One aspartate on a helix of ribosomal protein S20p gets an unusual amount of attention: in the starting design, five consecutive residues of an antibody loop make backbone hydrogen bonds to it. The target is a small-subunit ribosomal protein from a hydrothermal vent metagenome, and the binder is an antibody Fv.

Target sequence: MANHRSAIKRHAQSEKKKQRNKACKSELKTATKKVNDATASGNNEEAAKNLSAVTILLDKAVTKNVLHRNNASRRISRLTRSVNTIAAK

Starting design: VH: QVQLVESGGGVVHPGRSLRLSCAASGFTFSSHMMHWVRQAPGKGLEWVAVIWKAGGVKYYGDSVKGRFTISRDNSKNTLYLQMHSLRAEDTAVYYCAKTQMEFVKSLGGVIVYYVDVWGQGTLVTVSS VL: QSVLTQPPSVSEAPRQRVTISCSGSSSNIDGPEVNWYQQLPGKAPKLLIYYASVRPSGVSDRFSGSKSGTSASLAISGLQSEDEADYYCAAFDYDTFRLVFGTGTKVTVL

This is the structural model for those sequences.
Amino acid sequence: MANHRSAIKRHAQSEKKKQRNKACKSELKTATKKVNDATASGNNEEAAKNLSAVTILLDKAVTKNVLHRNNASRRISRLTRSVNTIAAK
Amino acid sequence: QVQLVESGGGVVHPGRSLRLSCAASGFTFSSHMMHWVRQAPGKGLEWVAVIWKAGGVKYYGDSVKGRFTISRDNSKNTLYLQMHSLRAEDTAVYYCAKTQMEFVKSLGGVIVYYVDVWGQGTLVTVSS
Amino acid sequence: QSVLTQPPSVSEAPRQRVTISCSGSSSNIDGPEVNWYQQLPGKAPKLLIYYASVRPSGVSDRFSGSKSGTSASLAISGLQSEDEADYYCAAFDYDTFRLVFGTGTKVTVL
């Protein structure tokens, strides 16, 4: 009896965490797209503003255990290089 | 004016703990990655640790990993370095350093990162 | 383990030109776009040059930076006694935004 109710409670908490992680990843995807779109259109100043915003979101995602810190670092590094490669042309 | 003021240095025996603080003013502290850098007497600069803007991402130099913890309190504009299991080779001046991210139009619109401001440092001496 | 290599010392007569080289030893370093710092005796480091060649406001135009291939150089023209200091190049490791410092170069004015 107690184990059945404990299993129901654990399932509900697991589903709530899944929804928060999905929302966090969706926000990251949207913010990353803004960097890439600004870069593709040659608006590097806007890309830099959007990159600063993505950096904060990645940092918070690490705090929330949504991403590992190395993943956050690679994403920022790759986005920065993408902007700078286009600017160098 | 941007200012970084380190404190908490002193003389301690090996194996002890010490906590350094860095008070920041003149800029939006929460918008900048922060570093600790140390310099042993007569030696070069050695990077110690970095913490990102919100404090979620942290990295450490190999010589301090597992013994030191970098942290920040953005509501107090303060950076910290908690040092445990101190060794004689940790004897150094410890600098707080601010990272700047800049968009440079004159170079075709590149994004650059650099340390622009250093504190004056606080001396930590670990000796018997 | 990333290291930026500099000569341990350079020296030259007053009013002459001295150069300091900086080269990387790791593929994770952000190319030759290093930053340069001056450290006067007993003082904290001070930014001289960033992104290989950009001079911040308030830094004398006697200091200039350049890059060639995988290395960078700091040049000091019109050498003065107040230029006697240690000079460090630095770069970020792309994977972690860790700072990597050069080994340091002592400049002596003869």
């Amino acid at each position: 009896m107690a184990n059945h109710r404990s299993a129901i409670k654990r399932h509900a908490q697991s589903e709530k965490k899944k929804q928060r992680n999905k929302a966090c990843k969706s926000e990251l995807k949207t913010a990353t797209k803004k960097v890439n779109d600004a870069t593709a259109s040659g608006n590097n100043e806007e890309a830099a503003k959007n990159l600063s915003a993505v950096t904060i979101l990645l940092d918070k995602a690490v705090t929330k255990n949504v991403l590992h810190r190395n993943n956050a670092s690679r994403r920022i590094s790759r986005l920065t290089r993408s902007v700078n490669t286009i600017a160098a042309k | 004016q941007v200012q970084l003021v380190e404190s908490g240095g002193g003389v301690v025996h090996p194996g002890r703990s010490l906590r350094l603080s860095c008070a920041a003013s003149g800029f939006t502290f929460s918008s900048h990655m922060m570093h600790w850098v140390r310099q042993a007497p007569g030696k070069g600069l050695e990077w110690v640790a970095v913490i990102w803007k919100a404090g979620g991402v942290k990295y450490y130099g190999d010589s301090v990993k597992g013994r030191f913890t970098i942290s920040r309190d953005n509501s107090k504009n303060t950076l910290y370095l908690q040092m445990h299991s101190l060794r004689a080779e940790d004897t150094a001046v410890y600098y707080c350093a601010k990272t700047q991210m800049e968009f440079v139009k004159s170079l075709g619109g590149v994004i650059v990162y650099y340390v622009d401001v250093w504190g004056q440092g606080t001396l930590v001496t670990v000796s018997s | 383990q990333s290291v930026l290599t500099q000569p341990p010392s350079v020296s030259e007569a007053p009013r002459q030109r001295v150069t300091i080289s900086c080269s990387g030893s790791s593929s994770n370093i952000d190319g030759p776009e290093v930053n340069w710092y001056q450290q006067l005796p007993g003082k904290a480091p001070k930014l001289l040059i960033y992104y290989a060649s950009v001079r911040p406001s308030g830094v004398s135009d006697r200091f200039s930076g350049s890059k060639s291939g995988t290395s960078a150089s700091l040049a000091i023209s019109g050498l003065q006694s107040e230029d006697e200091a240690d000079y460090y190049c630095a770069a970020f490791d792309y994977d972690t935004f860790r700072l990597v410092f050069g080994t340091g170069t002592k400049v002596t004015v003869l």

Every structure and binding outcome here is a prediction from a modeled interface, not a measurement. Binder residues are marked heavy or light, and unmarked residues belong to the target. Numbering runs sequentially along each chain, without an antibody scheme.

The aspartate is D59, cradled by CDR-H2. CDR-H3 reaches across to A48 and N84, while CDR-L3 sits near S73. Each mutant is built on the working design, the best so far, and compared with it.

## Mutant 1: heavy V110P

Heavy V110, which rests against N84 from CDR-H3, becomes proline. With this swap, binding is expected to stay about level, and the working design is unchanged. The proline only grazes N84 and A87, suggesting that the valine's packing contributes little.

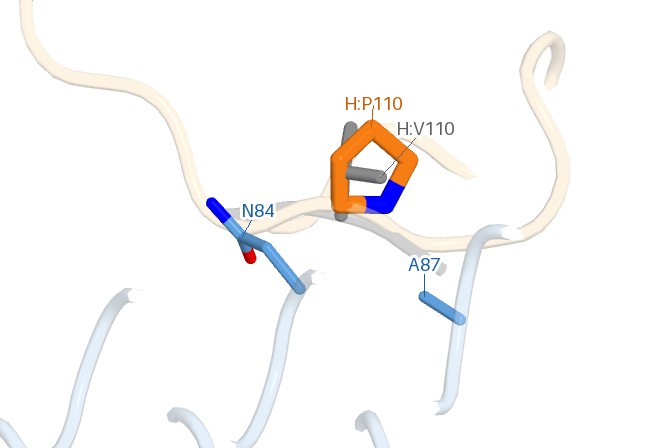
Heavy V110P beside N84 and A87, with the old side chain gray, the new one orange and target residues blue. Dashes in these pictures mark polar contacts in a single prediction; some don't hold up in repeat predictions, and the text doesn't count them.

## Mutant 2: heavy F103L and V110P

Heavy V110P is paired with heavy F103L, which replaces a CDR-H3 ring lying against N44, E45 and A48. Owing to these swaps, the complex is predicted to weaken sharply. No reliable pose emerges. Since the proline alone is tolerated, suspicion falls on the leucine, which lacks phenylalanine's broad, flat face.

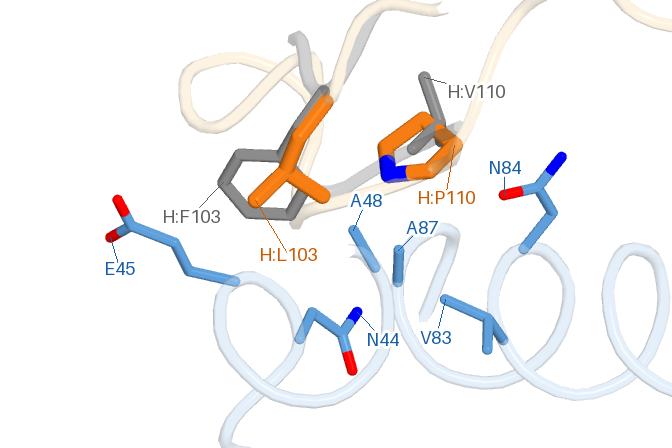
Heavy F103L and V110P overlaid on the earlier pose, near N44, E45, A48 and N84.

## Mutant 3: heavy V110P and light P32G

Heavy V110P now comes with light P32G, at a CDR-L1 position without lasting target contact. With both, the predicted hold loosens greatly. The binder cannot be placed with confidence. Proline restrains a backbone and glycine frees it, so light P32 may help by keeping its loop in shape.

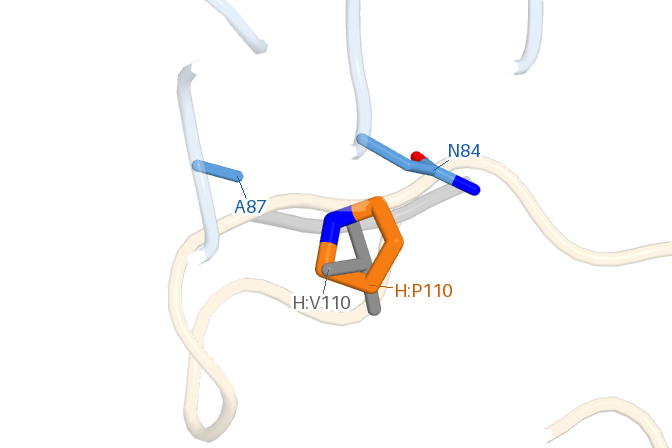
Heavy V110P overlaid on the earlier pose, beside N84 and A87.

## Mutant 4: heavy F103S

Heavy F103S trades the ring on N44, E45 and A48 for a small hydroxyl side chain. This binder is predicted to grip the target far worse. Its pose is uncertain, but the single swap isolates the position: serine is probably too small and polar to cover this patch.

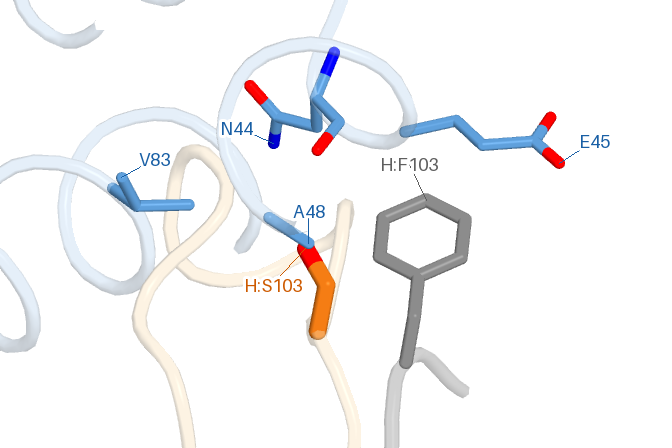
Heavy F103S overlaid on the earlier pose, with N44, E45, A48 and V83.

## Mutant 5: heavy A54P and F103V

Heavy A54P changes a CDR-H2 residue that touches D59 and bonds to it through the backbone, while heavy F103V replaces the ring beside A48. The pair is computed to reduce affinity greatly, and yields no dependable pose. Either swap could be responsible, since proline has no backbone NH to offer an aspartate and valine has less reach than phenylalanine.

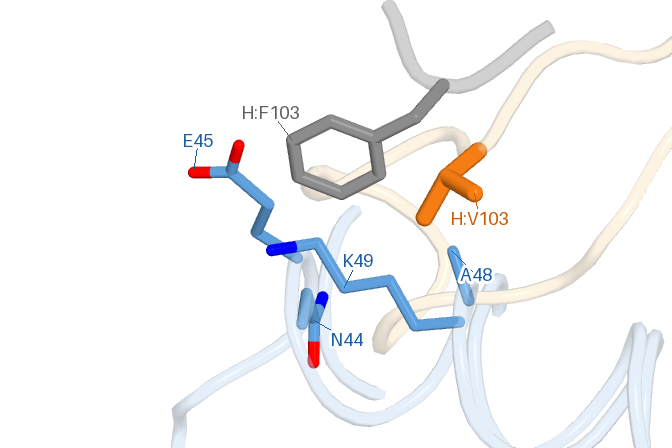
Heavy F103V overlaid on the earlier pose, with N44, E45, A48 and K49.

## Mutant 6: heavy V57T

Heavy V57, which makes a backbone bond to D59 and nestles against D59, V62 and R69, becomes threonine. This CDR-H2 swap is predicted to strongly disfavor binding. There is no trustworthy pose to inspect. The two side chains have similar shapes, so the likely cost is burying a hydroxyl where a methyl group fits.

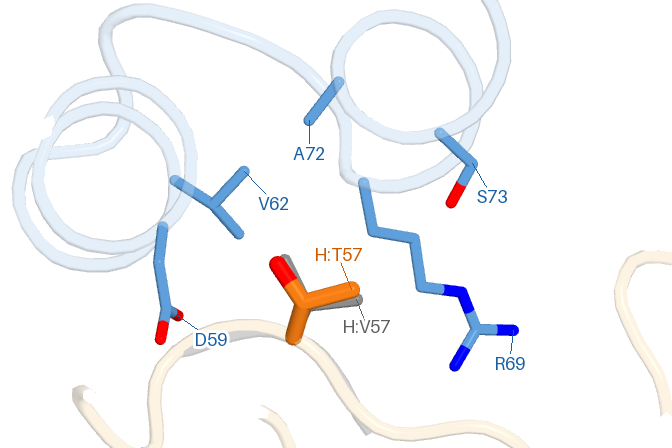
Heavy V57T overlaid on the earlier pose, among D59, V62, R69, A72 and S73.

## Mutant 7: heavy H32Y and K53Q

Heavy H32Y alters a CDR-H1 residue with no persistent target contact. Heavy K53Q replaces a CDR-H2 lysine that hydrogen-bonds to S52, leans on I56 and makes a backbone bond to D59. Once both are in place, binding is expected to increase, and this becomes the working design.

The tyrosine also stays off the target, and the glutamine keeps only the D59 bond. A salt bridge from heavy K105 to E45 disappears too. These contacts don't explain the gain, and neither swap can take the credit alone.

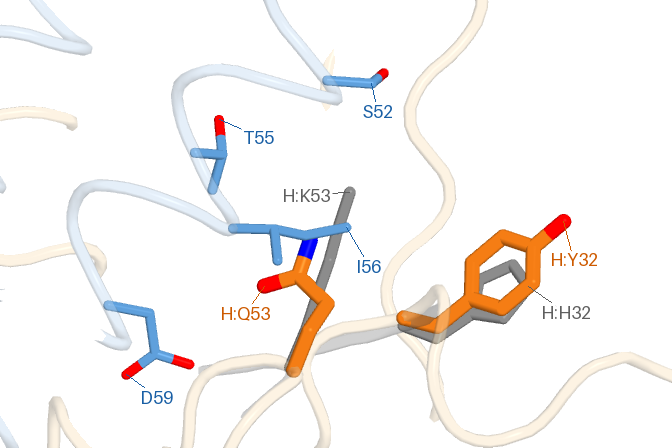
Heavy K53Q and H32Y, with S52, T55, I56 and D59.

## Mutant 8: heavy G56N and G109A

Heavy G56N and G109A add side chains to two glycines, whose backbones bond to D59 from CDR-H2 and to N44 from CDR-H3, respectively. Owing to the pair, the modeled complex weakens greatly.

Both bonds survive, the asparagine adds hydrogen bonds and packing with D59 and T63, and the alanine presses on N44. Heavy I111, however, loses T80. The added contacts may come with loop strain, since glycine allows backbone shapes that other residues resist.

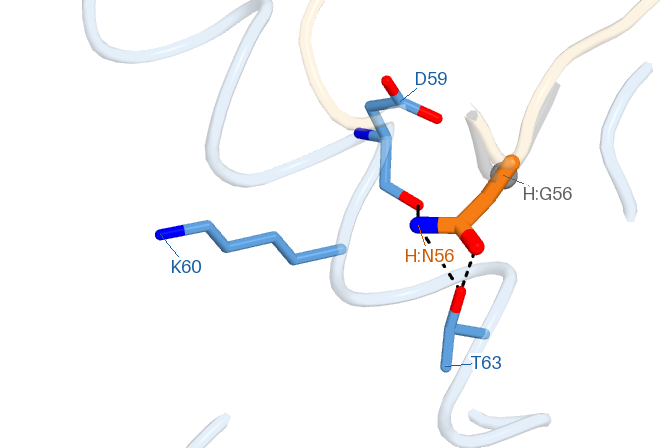
Heavy G56N beside D59, K60 and T63.

## Mutant 9: light D95R and F97T

In CDR-L3, light D95R reverses a charge that skims S73, R74 and S77, and light F97T removes a ring resting on S73 and I76. The predicted hold is essentially unchanged, and neither swap is kept. The arginine just brushes S73 and the threonine makes no lasting contact, so this edge of the interface seems to bear little load.

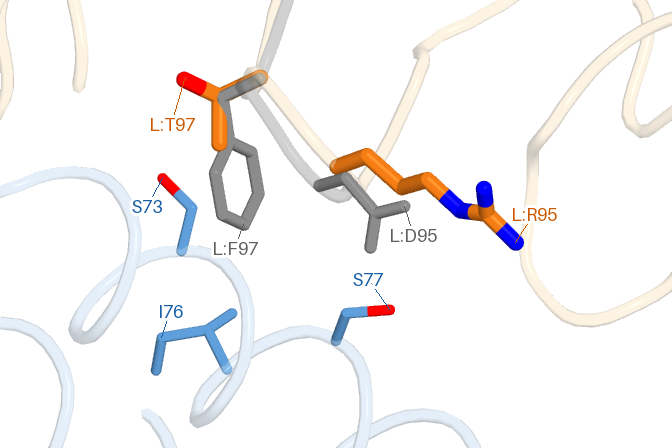
Light D95R and F97T, with S73, I76 and S77.

## Mutant 10: heavy M33K

Heavy M33K puts lysine in place of a CDR-H1 methionine that only grazes T55. This binder is predicted to grip the target better, and becomes the working design. The lysine touches T55 just as lightly, while light F97 leaves I76 and picks up N70 and R74. A subtle resettling may help, but the lysine's own contacts offer no explanation.

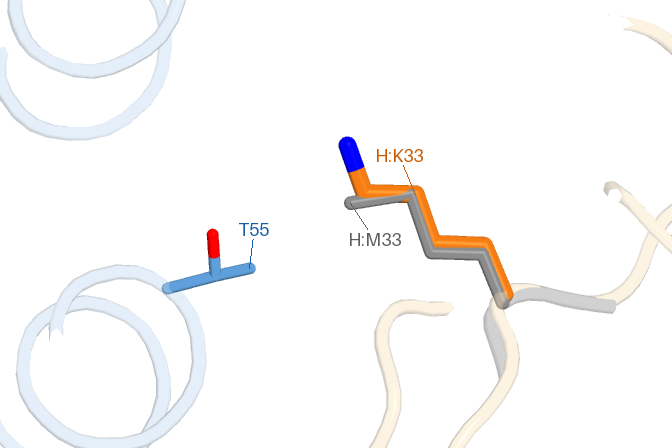
Heavy M33K beside T55.

## Mutant 11: heavy F103K and I111Q

Heavy F103K replaces the ring on N44, E45 and A48. Heavy I111Q changes a CDR-H3 residue wedged among A48, L51, T80 and V83, with a backbone bond to N84. Together they are predicted to be a strongly affinity-reducing change.

Neither new residue keeps steady contact, and the pose shifts, costing heavy M101, G109 and Y113 contacts as well. Polar side chains are probably poor partners for this largely nonpolar surface.

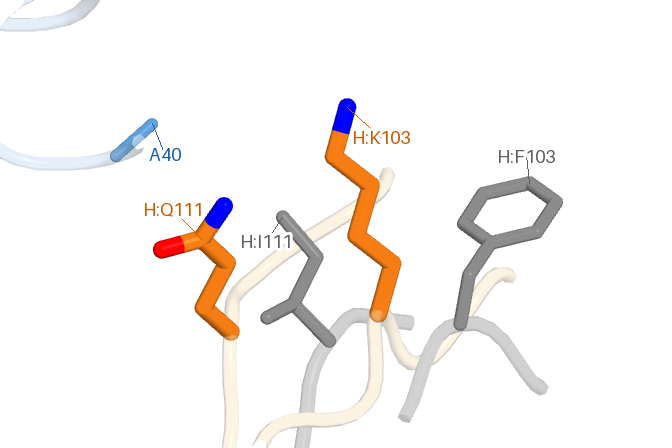
Heavy I111Q and F103K near A40, with the old binder overlaid on the new pose.

## Mutant 12: heavy Y59Q and light F92S

Heavy Y59Q replaces a CDR-H2 tyrosine that lies on R69 and hydrogen-bonds to its backbone, as well as to N70 and S73. Light F92S removes a CDR-L3 ring that scarcely reaches S77. The swaps are predicted to disfavor binding.

The glutamine only skims the tyrosine's partners, and the serine has no steady contact. Light Y94 and D95 gain contacts, while heavy V57, heavy M101 and light F97 lose some. The missing tyrosine bonds are a plausible cause, though neither swap is tested alone.

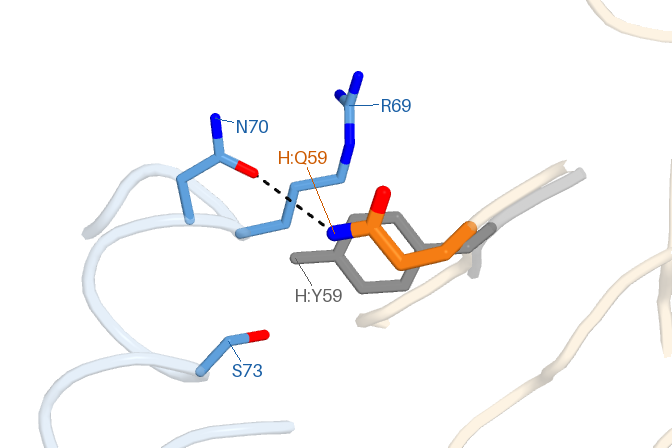
Heavy Y59Q, with R69, N70 and S73.

## Mutant 13: heavy Q53K and F103L

Heavy Q53K restores lysine where glutamine now touches I56 and bonds to D59, and heavy F103L again replaces the ring beside A48. Binding is expected to fall far below that of the working design. No convincing pose is found. The lysine may contribute, but the result matches every other mutant lacking heavy F103.

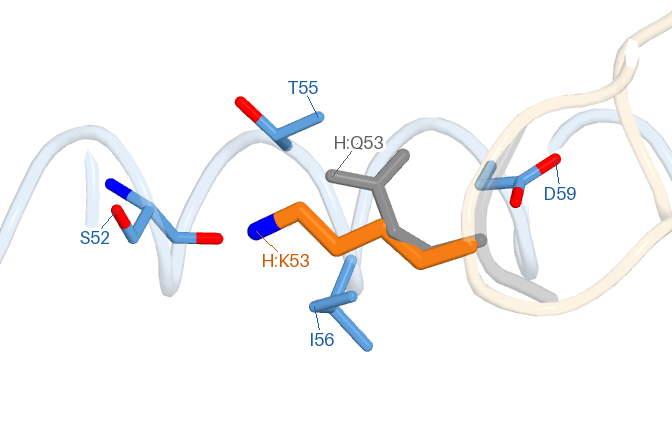
Heavy Q53K overlaid on the earlier pose, with S52, T55, I56 and D59.

## Mutant 14: heavy A54V

Heavy A54V enlarges a residue that sits against D59 and K60 and makes a backbone bond to D59. The complex is predicted to stay about as strong, so alanine remains. Valine keeps those contacts and adds I56, while heavy V57 stops packing against D59, perhaps an even trade.

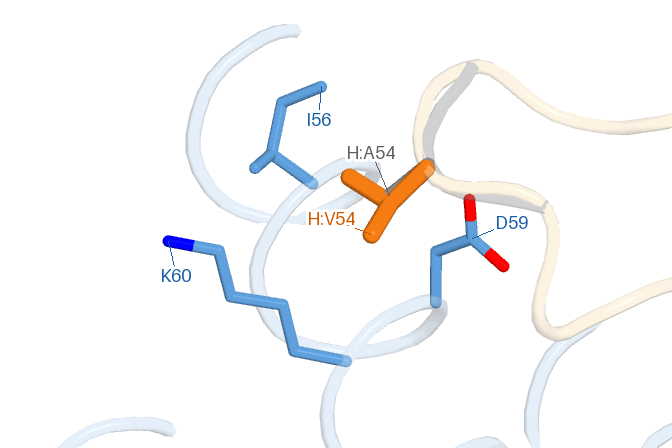
Heavy A54V, with I56, D59 and K60.

## Mutant 15: heavy V110P

Heavy V110P returns on the updated working design, where the valine still rests on N84. The predicted hold is about unchanged, and the swap is not kept. Proline brushes N84, heavy F103 loses A48, and heavy G109 loses its N44 bond. The loop apparently tolerates this much adjustment.

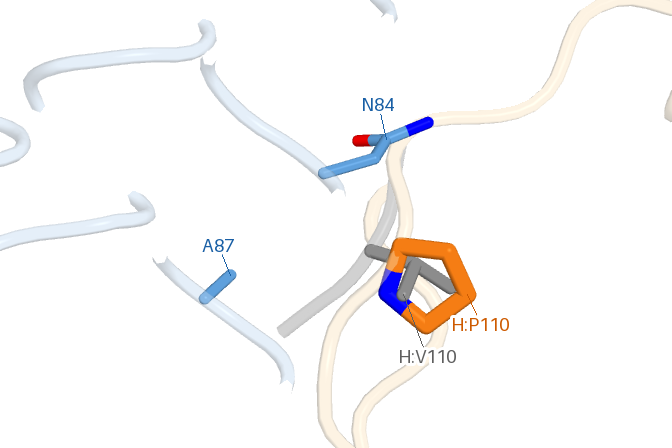
Heavy V110P beside N84 and A87.

## What this target wants

The best design carries heavy H32Y, M33K and K53Q, and is predicted to bind far better than the start, with a confidently modeled interface.

Final design: VH: QVQLVESGGGVVHPGRSLRLSCAASGFTFSSYKMHWVRQAPGKGLEWVAVIWQAGGVKYYGDSVKGRFTISRDNSKNTLYLQMHSLRAEDTAVYYCAKTQMEFVKSLGGVIVYYVDVWGQGTLVTVSS VL: QSVLTQPPSVSEAPRQRVTISCSGSSSNIDGPEVNWYQQLPGKAPKLLIYYASVRPSGVSDRFSGSKSGTSASLAISGLQSEDEADYYCAAFDYDTFRLVFGTGTKVTVL

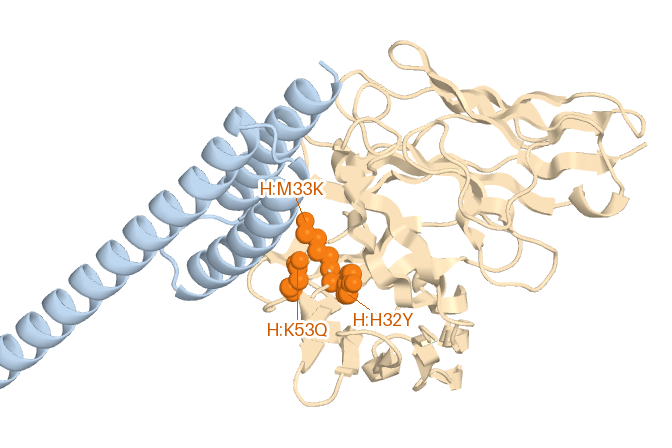
The final complex, with the target pale blue, the binder pale orange and side chains that differ from the start as orange spheres.

The predictions favor a CDR-H2 backbone wrapped around D59, with nonpolar valine at heavy 57, alanine or valine at heavy 54, and probably tyrosine at heavy 59. Heavy W52 packs broadly here but is untested. In CDR-H3, they favor phenylalanine at heavy 103 and, less certainly, a hydrophobic side chain at heavy 111. The gains come from lysine at heavy 33 and from tyrosine and glutamine together at heavy 32 and 53, while heavy 110, light 95 and light 97 tolerate the swaps tried.

They argue most clearly against losing the heavy F103 ring or adding a hydroxyl at heavy 57. On the weaker evidence of paired swaps, they also discourage changes likely to disturb loop shape: adding proline at heavy 54, removing it at light 32, or replacing the glycines at heavy 56 and 109.